Mutating an antibody Fv against a STAS/SEC14 domain-containing protein

The target is a STAS/SEC14 domain-containing protein from Paenibacillaceae.

Target sequence: MFKIEYFPAKNRVVCTVESITMDEVSSYQKEYTEAMKKVKPGFTGLTDLSKGKLFTQEVAVALAPLGEMSVEKGLTKWAYYTGSAVSKMQMKRMFGDIVVSFEKLEDAEAYLNS

Starting Fv, numbered sequentially along each chain: VH: QVQLQESGPGLVKPSETLSLTCTVSGFKLKHYRIHWVRQAPGKGLEWLGVIQSSGSTDYNTPFTSRLTISVDTSKNQFSLKLSSVTAADTAVYYCARGFALVINHWGQGTLVTVSS VL: EIVLTQSPDFQSVTPKEKVTITCRASQSVELELHWYQQKPDQSPKLLIKHAKTRQSGIPSRFSGSGSGTDFTLTINSLEAEDAATYYCQQSLDEPVTFGQGTKLEIK

Predicted structure:
């Protein structure tokens, strides 16, 4: 179960994720692609995993191409907000060197606003 | 439209410094790393090191004392210097673009021959 | 340093045959194993990333499989233009390492 929202005022995409199964990858890709039609260059992103689980390696690999699409659309920073540890490899696979994880939402927002 | 172009002298004398430049275009430097990889004639691929647009570098262990990789972001240029060369350093030298450590686009390569 | 060992070093192959090339890592690289094709006098080209994901523009006859330490590149129905040297590469840890290469020639 997931939700992808674009917030025009902050030029920010927020992905709220409880879990993503391989069956959901296609719909996630479709919804994410629709969000990329709305973003402006310089946009930021947030993945909210506070009530979710780390992606499986298979899901993370399948979703990794969305990271490069985001870079082409002008992504500048991506934050993970999580209640648990997040694999550095999984984050780097999707968003390269621009991704950082946080345990507190306000810290994630401060990073994205900096 | 992604382009990487190596340039430098084709011939270098033993004990001197090999100097190469990689000029890039078609992508934003901040999101990618530039790798340097070489290939001796008839041999396999050997990773030399990597640089981020910040100037942060990591080198393959055998080269740490001789290798310098640098960037000039205002010129979209990356540089490689390898000091104290021998015939064993004769190779085609590639610069390549990586998303972190996954190399997804290669330059054409430039042959450097170390000979007196 | 993670050593990648390919097999075979060389293979003479007939068009339309199925070809398999293996890569074994000295320690687990999870799914961080990538395959490159290098034709004579050309730079390498990325074929497969993260063990099994085909790069854009790569023909569907190329596929990858495996995880951990044992990986396979498969060419279903080899074409003459597939004569090349193939390399695996790991991205789990620095230094980045390549396999020694597998050269395919057409009979």
């Amino acid at each position: 179960m997931f939700k992808i929202e674009y917030f025009p005022a902050k030029n920010r995409v927020v992905c709220t994720v409880e879990s993503i199964t391989m069956d959901e990858v296609s719909s996630y890709q479709k919804e994410y692609t629709e969000a990329m039609k709305k973003v402006k260059p310089g946009f930021t992103g947030l993945t909210d995993l506070s009530k979710g689980k780390l992606f499986t390696q298979e899901v993370a690999v399948a979703l990794a191409p969305l990271g490069e699409m985001s870079v082409e659309k002008g992504l500048t920073k991506w934050a993970y907000y999580t209640g648990s540890a997040v694999s550095k490899m999984q984050m780097k696979r999707m968003f390269g060197d621009i991704v950082v994880s946080f345990e507190k939402l306000e810290d994630a927002e401060a990073y994205l606003n900096s | 439209q992604v382009q990487l172009q190596e340039s430098g002298p084709g011939l270098v004398k033993p004990s001197e410094t090999l100097s190469l430049t990689c000029t890039v275009s078609g992508f934003k430097l901040k999101h990618y790393r530039i790798h340097w990889v070489r290939q001796a004639p008839g041999k396999g691929l050997e990773w030399l090191g990597v640089i981020q647009s910040s100037g942060s570098t990591d080198y393959n262990t055998p080269f740490t004392s001789r290798l310098t990789i640098s960037v000039d972001t205002s010129k979209n240029q990356f540089s490689l210097k390898l000091s104290s060369v021998t015939a064993a350093d004769t190779a085609v030298y590639y610069c390549a673009r990586g998303f972190a450590l996954v190399i997804n686009h290669w330059g054409q390569g430039t042959l450097v021959t170390v000979s007196s | 340093e993670i050593v990648l060992t390919q097999s075979p070093d060389f293979q003479s192959v007939t068009p339309k045959e199925k070809v398999t090339i293996t890569c074994r890592a000295s320690q687990s690289v999870e799914l961080e194993l990538h395959w490159y094709q290098q034709k004579p006098d050309q730079s390498p080209k990325l074929l497969i990333k993260h063990a099994k994901t085909r790069q854009s523009g790569i023909p569907s006859r190329f596929s990858g499989s495996g995880s951990g330490t044992d990986f396979t590149l498969t060419i279903n129905s080899l074409e003459a233009e597939d004569a090349a040297t193939y390399y695996c590469q790991q991205s789990l840890d620095e230094p980045v390492t390549f396999g020694q290469g597998t050269k395919l020639e057409i009979k």

Every structure and binding effect described here is a computer prediction, not a measurement.

Round 1 tries heavy-chain F99Y in CDR-H3, where the phenylalanine rests against target M94, F95 and G96. The variant's predicted affinity declines relative to the starting design, which remains the baseline (the best design so far). The mutation adds only a hydroxyl, but the variant cannot be placed reliably on the target, so no contacts explain the decline.

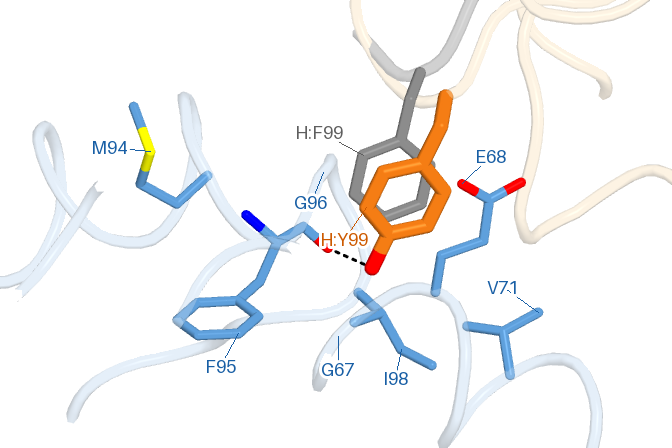
Heavy-chain F99Y near target M94, F95 and G96, with the old side chain gray, the new one orange and target residues blue. Each close-up shows one of several predicted models, with close polar atoms joined by dashes; a bond that most other predictions lack is treated as absent in the text.

Round 2 tries heavy-chain H31F+F99D. H31, in CDR-H1, touches target V71 and I98 and hydrogen-bonds to the backbone of target L75, while F99 lies against target M94 to G96. Checked computationally, the pair looks like a downgrade and is dropped. No dependable pose emerges. A carboxylate may be costly beside nonpolar residues, but either mutation could be responsible.

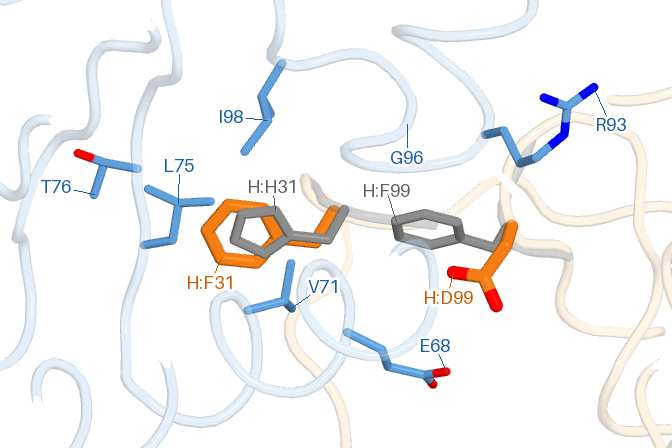
Heavy-chain H31F+F99D laid onto the baseline pose, with target V71, L75, G96 and I98.

Round 3 tries heavy-chain F99Y+A100L. F99 contacts target M94 to G96, and its CDR-H3 neighbor A100 has no consistent partner. With both in place, the binder is predicted to outperform the baseline by a wide margin, and it becomes the new baseline.

Y99 now lies against target G67 and E68 and hydrogen-bonds to the backbone of target M94 and F95, while L100 meets target R93 and G96. Elsewhere, heavy-chain K30 engages target T76 and I98, and heavy-chain Q52 reaches target D97. Light-chain E32 loses its salt bridge to target R93, and light-chain H50 leaves target V61. Since F99Y alone does worse, the leucine may support an arrangement in which the tyrosine finds hydrogen-bond partners. What A100L would do alone is unknown.

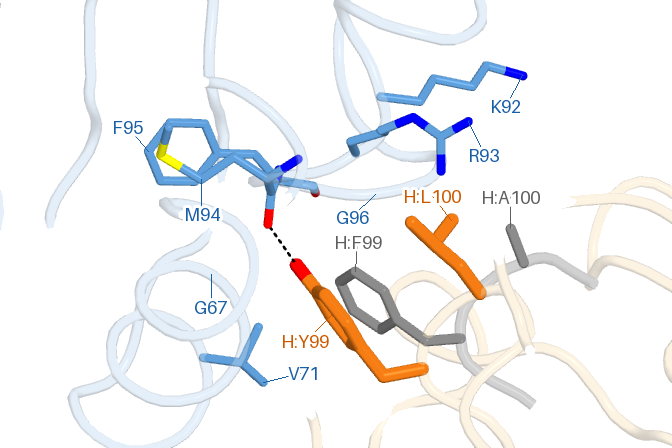
Heavy-chain F99Y+A100L with target G67, R93, M94, F95 and G96.

Round 4 tries light-chain E32A in CDR-L1, where the glutamate now leans on target V61. The variant's modelled grip is far looser than before, so E32 stays. The pose is uncertain, but alanine may be too short to fill this space. The original salt bridge is an unlikely explanation, because the baseline already lacks it.

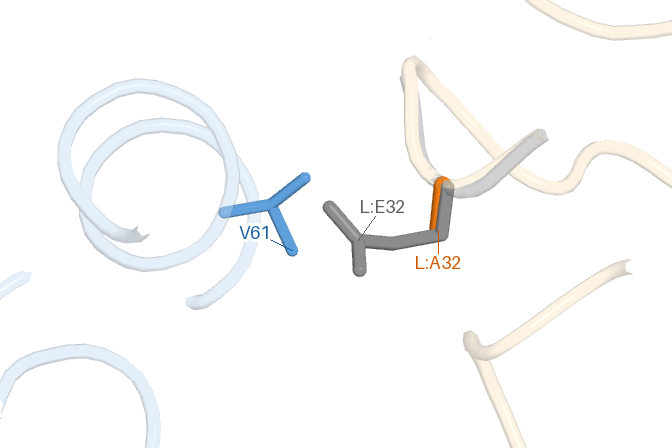
Light-chain E32A laid onto the baseline pose, beside target V61.

Round 5 tries heavy-chain H31F alone, replacing the histidine that touches target V71 and I98 and bonds to the target L75 backbone. With H31F, the design likely ranks far below the baseline in predicted binding, and the histidine is kept. Phenylalanine contacts target V71, T76 and I98, but the hydrogen bond is gone. This suggests that the site suits histidine's small, polar ring, and that more nonpolar surface is no substitute.

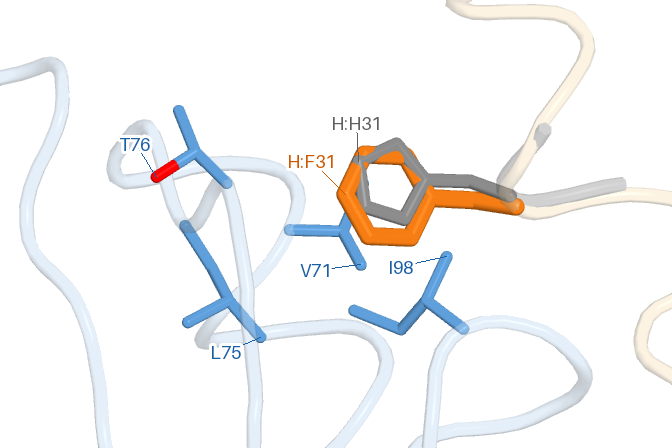
Heavy-chain H31F with target V71, L75, T76 and I98.

Round 6 tries heavy-chain L100H + light-chain E30R. L100 sits against target R93 and G96, while E30, in CDR-L1, hydrogen-bonds to target Q57 and lies along it and V61. Computed affinity falls steeply relative to the baseline, and neither mutation is kept. There is no trustworthy pose to inspect. A polar ring may replace the leucine poorly, or the light-chain charge reversal may be unfavorable.

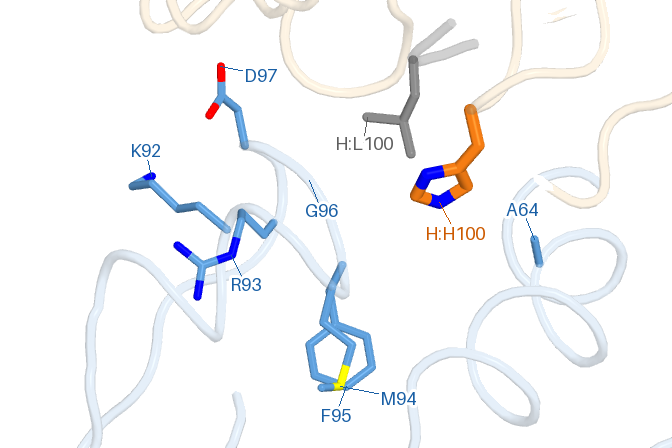
Heavy-chain L100H with target K92, R93, G96 and neighboring residues.

Round 7 tries heavy-chain Y32P + light-chain L31H. Y32, in CDR-H1, rests on target V71, whereas L31, in CDR-L1, only grazes target V61 and A62. In silico, this looks like a major downgrade, and the baseline stands. The variant's placement is unresolved. Proline removes an aromatic ring and restricts the backbone next to heavy-chain H31, which could distort that loop, although the light-chain mutation may also contribute.

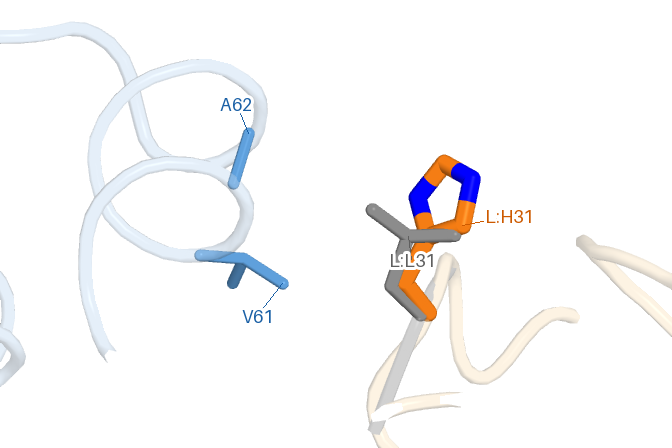
Light-chain L31H laid onto the baseline pose, near target V61 and A62.

Round 8 tries heavy-chain L100V + light-chain E30L, changing the leucine on target R93 and G96 and the glutamate on target Q57 and V61. With these in place, the binder is expected to roughly match the baseline, which is retained. The shorter V100 just brushes target K92 and G96. L30 gives up the hydrogen bond but contacts target Q57, E58 and V61. A heavy-chain loss may offset a light-chain gain, or both mutations may be nearly neutral.

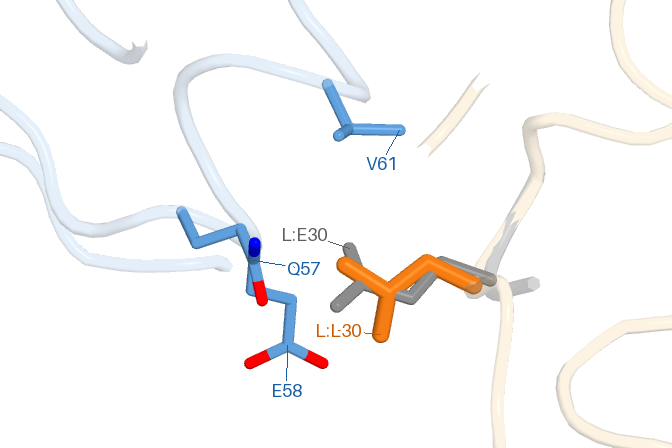
Light-chain E30L with target Q57, E58 and V61.

Round 9 tries light-chain E30F, again replacing the glutamate that bonds to target Q57 and touches V61. The predicted grip is tighter than before, and E30F joins heavy-chain F99Y+A100L in the baseline. F30 spreads over target Q57, E58 and V61 without the hydrogen bond. Heavy-chain Y99 also shifts, losing its backbone bond to target M94 while gaining packing and a backbone bond at target G96. The phenyl ring probably covers the helical surface around target V61 better than glutamate does, and removing a negative charge near target E58 may help too.

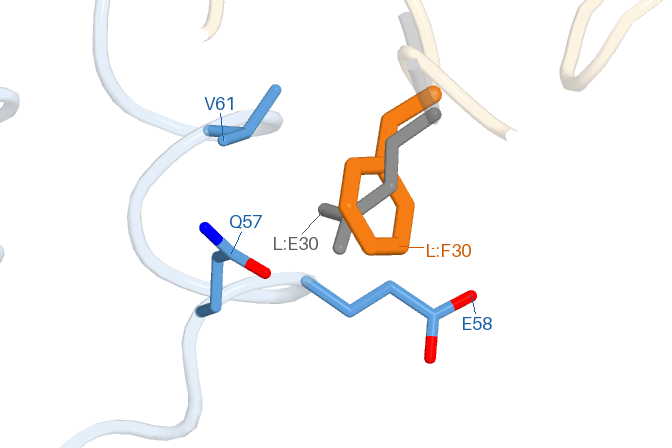
Light-chain E30F with target Q57, E58 and V61.

Round 10 tries heavy-chain N104S in CDR-H3, where the asparagine hydrogen-bonds to target E68. With N104S, the design likely ranks alongside the baseline in predicted binding, and N104 stays. Serine makes no lasting target contact, so the bond appears to be worth little, perhaps because water can satisfy the glutamate about as well.

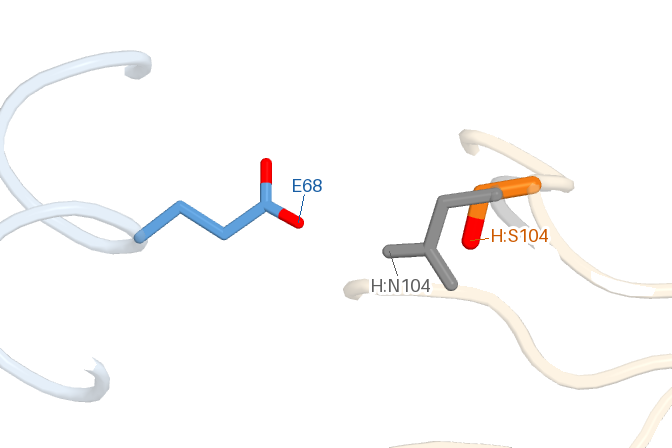
Heavy-chain N104S beside target E68.

Round 11 tries heavy-chain K30I + light-chain L31T. K30, in CDR-H1, bonds to the backbone of target T76 and touches target I98, while L31 skims target V61. Computed affinity is on par with the baseline, so neither mutation is adopted. I30 keeps the I98 contact without the hydrogen bond, and T31 remains at the edge of V61. Both positions seem tolerant, unless opposing effects cancel.

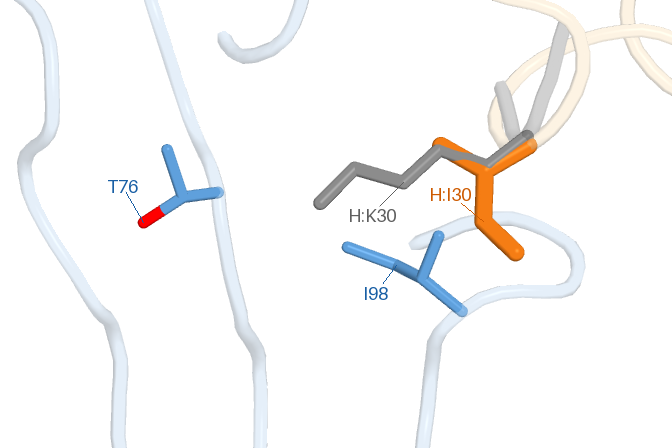
Heavy-chain K30I with target T76 and I98.

Round 12 tries heavy-chain H31Y+L100Y. H31 contacts target V71, I98 and the L75 backbone, and L100 contacts target R93 and G96. Checked by computation, the pair looks like a severe downgrade and is discarded. Y31 keeps the histidine's contacts, including the hydrogen bond, while Y100 retains only R93. Heavy-chain Y99 moves from target G96 toward M94 and F95, and heavy-chain Y32 loses target V71. The larger rings may displace their neighbors, though neither can be blamed separately. Keeping the L75 bond is evidently not sufficient.

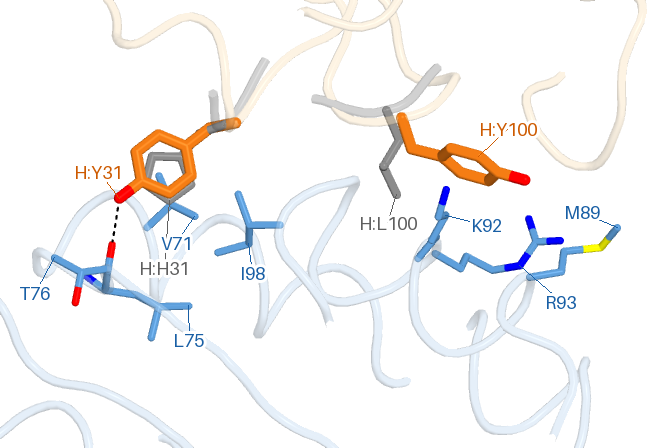
Heavy-chain H31Y+L100Y with target V71, L75, R93 and I98.

Round 13 tries heavy-chain K30I+H31F. The original residues bond to the target backbone at T76 and L75, respectively, and both touch target I98. With this pair in place, the binder is predicted to underperform the baseline badly, so it is set aside. Both bonds disappear: I30 only glances off target D97 and I98, and F31 lies against target V71, T76 and I98. H31F is the likelier cause, since it does similar harm alone and K30I is tolerated in round 11.

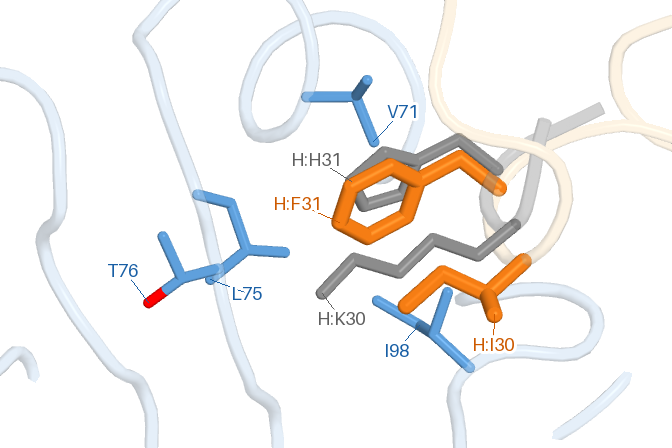
Heavy-chain K30I+H31F with target V71, L75, T76 and I98.

Round 14 tries heavy-chain Y32W + light-chain D93S. Y32 rests on target V71, and D93, in CDR-L3, has marginal contact with target R93. The modelled grip is much looser than before, and the baseline is unchanged. W32 reaches target E68 as well as V71, while S93 has no stable partner. Heavy-chain K30 and H31 lose their bonds to the target backbone, suggesting that the bulky tryptophan shifts CDR-H1. Heavy-chain R33 no longer sits near the like-charged target K92, but any relief is insufficient. A contribution from D93S cannot be excluded.

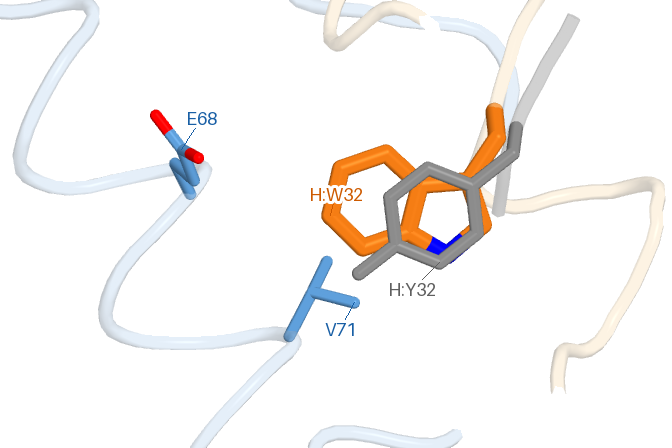
Heavy-chain Y32W with target E68 and V71.

Round 15 tries heavy-chain Y99K + light-chain E32Y. Y99 lies against target G67, E68 and G96 and bonds to the G96 backbone, while E32 touches target V61. With these mutations, the design likely ranks far below the baseline in predicted binding, and neither is kept. No reliable pose shows why. A flexible, charged lysine may fail to replace the flat ring, or tyrosine may crowd the light-chain site.

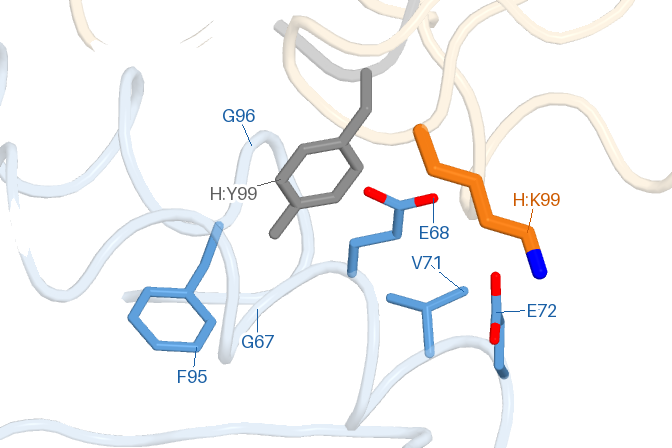
Heavy-chain Y99K with target G67, E68, F95 and G96.

The best design overall is the round 9 baseline, carrying heavy-chain F99Y+A100L and light-chain E30F. It is predicted to bind far better than the starting Fv, and its interface is modelled with confidence.

Final sequence: VH: QVQLQESGPGLVKPSETLSLTCTVSGFKLKHYRIHWVRQAPGKGLEWLGVIQSSGSTDYNTPFTSRLTISVDTSKNQFSLKLSSVTAADTAVYYCARGYLLVINHWGQGTLVTVSS VL: EIVLTQSPDFQSVTPKEKVTITCRASQSVFLELHWYQQKPDQSPKLLIKHAKTRQSGIPSRFSGSGSGTDFTLTINSLEAEDAATYYCQQSLDEPVTFGQGTKLEIK

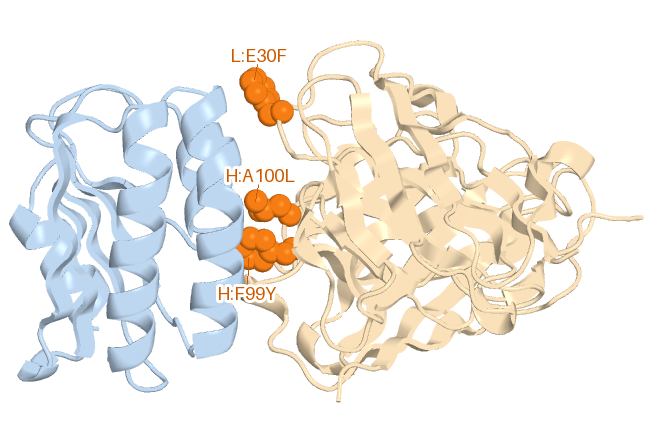
The whole final complex, with the target pale blue, the binder pale orange, and heavy-chain Y99 and L100 and light-chain F30 as orange spheres.

Against this target, the predictions favor heavy-chain Y99 and L100 together: a hydrogen-bonding ring between target G67, E68 and G96, beside a medium-sized aliphatic side chain on target R93. They favor the nonpolar ring of light-chain F30 across target Q57, E58 and V61, with light-chain E32 retained nearby. Around target V71, L75 and I98, they favor the compact, polar heavy-chain H31 next to Y32. Salt bridges from heavy-chain R33 to target D97 and from light-chain K49 to target E68 also appear in the model, though their value is untested. Heavy-chain K30 and N104 and light-chain L31 seem more open to change.

The predictions most clearly disfavor phenylalanine at heavy-chain 31, alanine at light-chain 32, and heavy-chain Y99 with alanine still beside it. With less certainty, because these mutations come in pairs, they also disfavor charge at heavy-chain 99, histidine or tyrosine at heavy-chain 100, and proline or tryptophan at heavy-chain 32. Overall, they favor added packing that leaves CDR-H1 seated against the target backbone and CDR-H3 against target G96.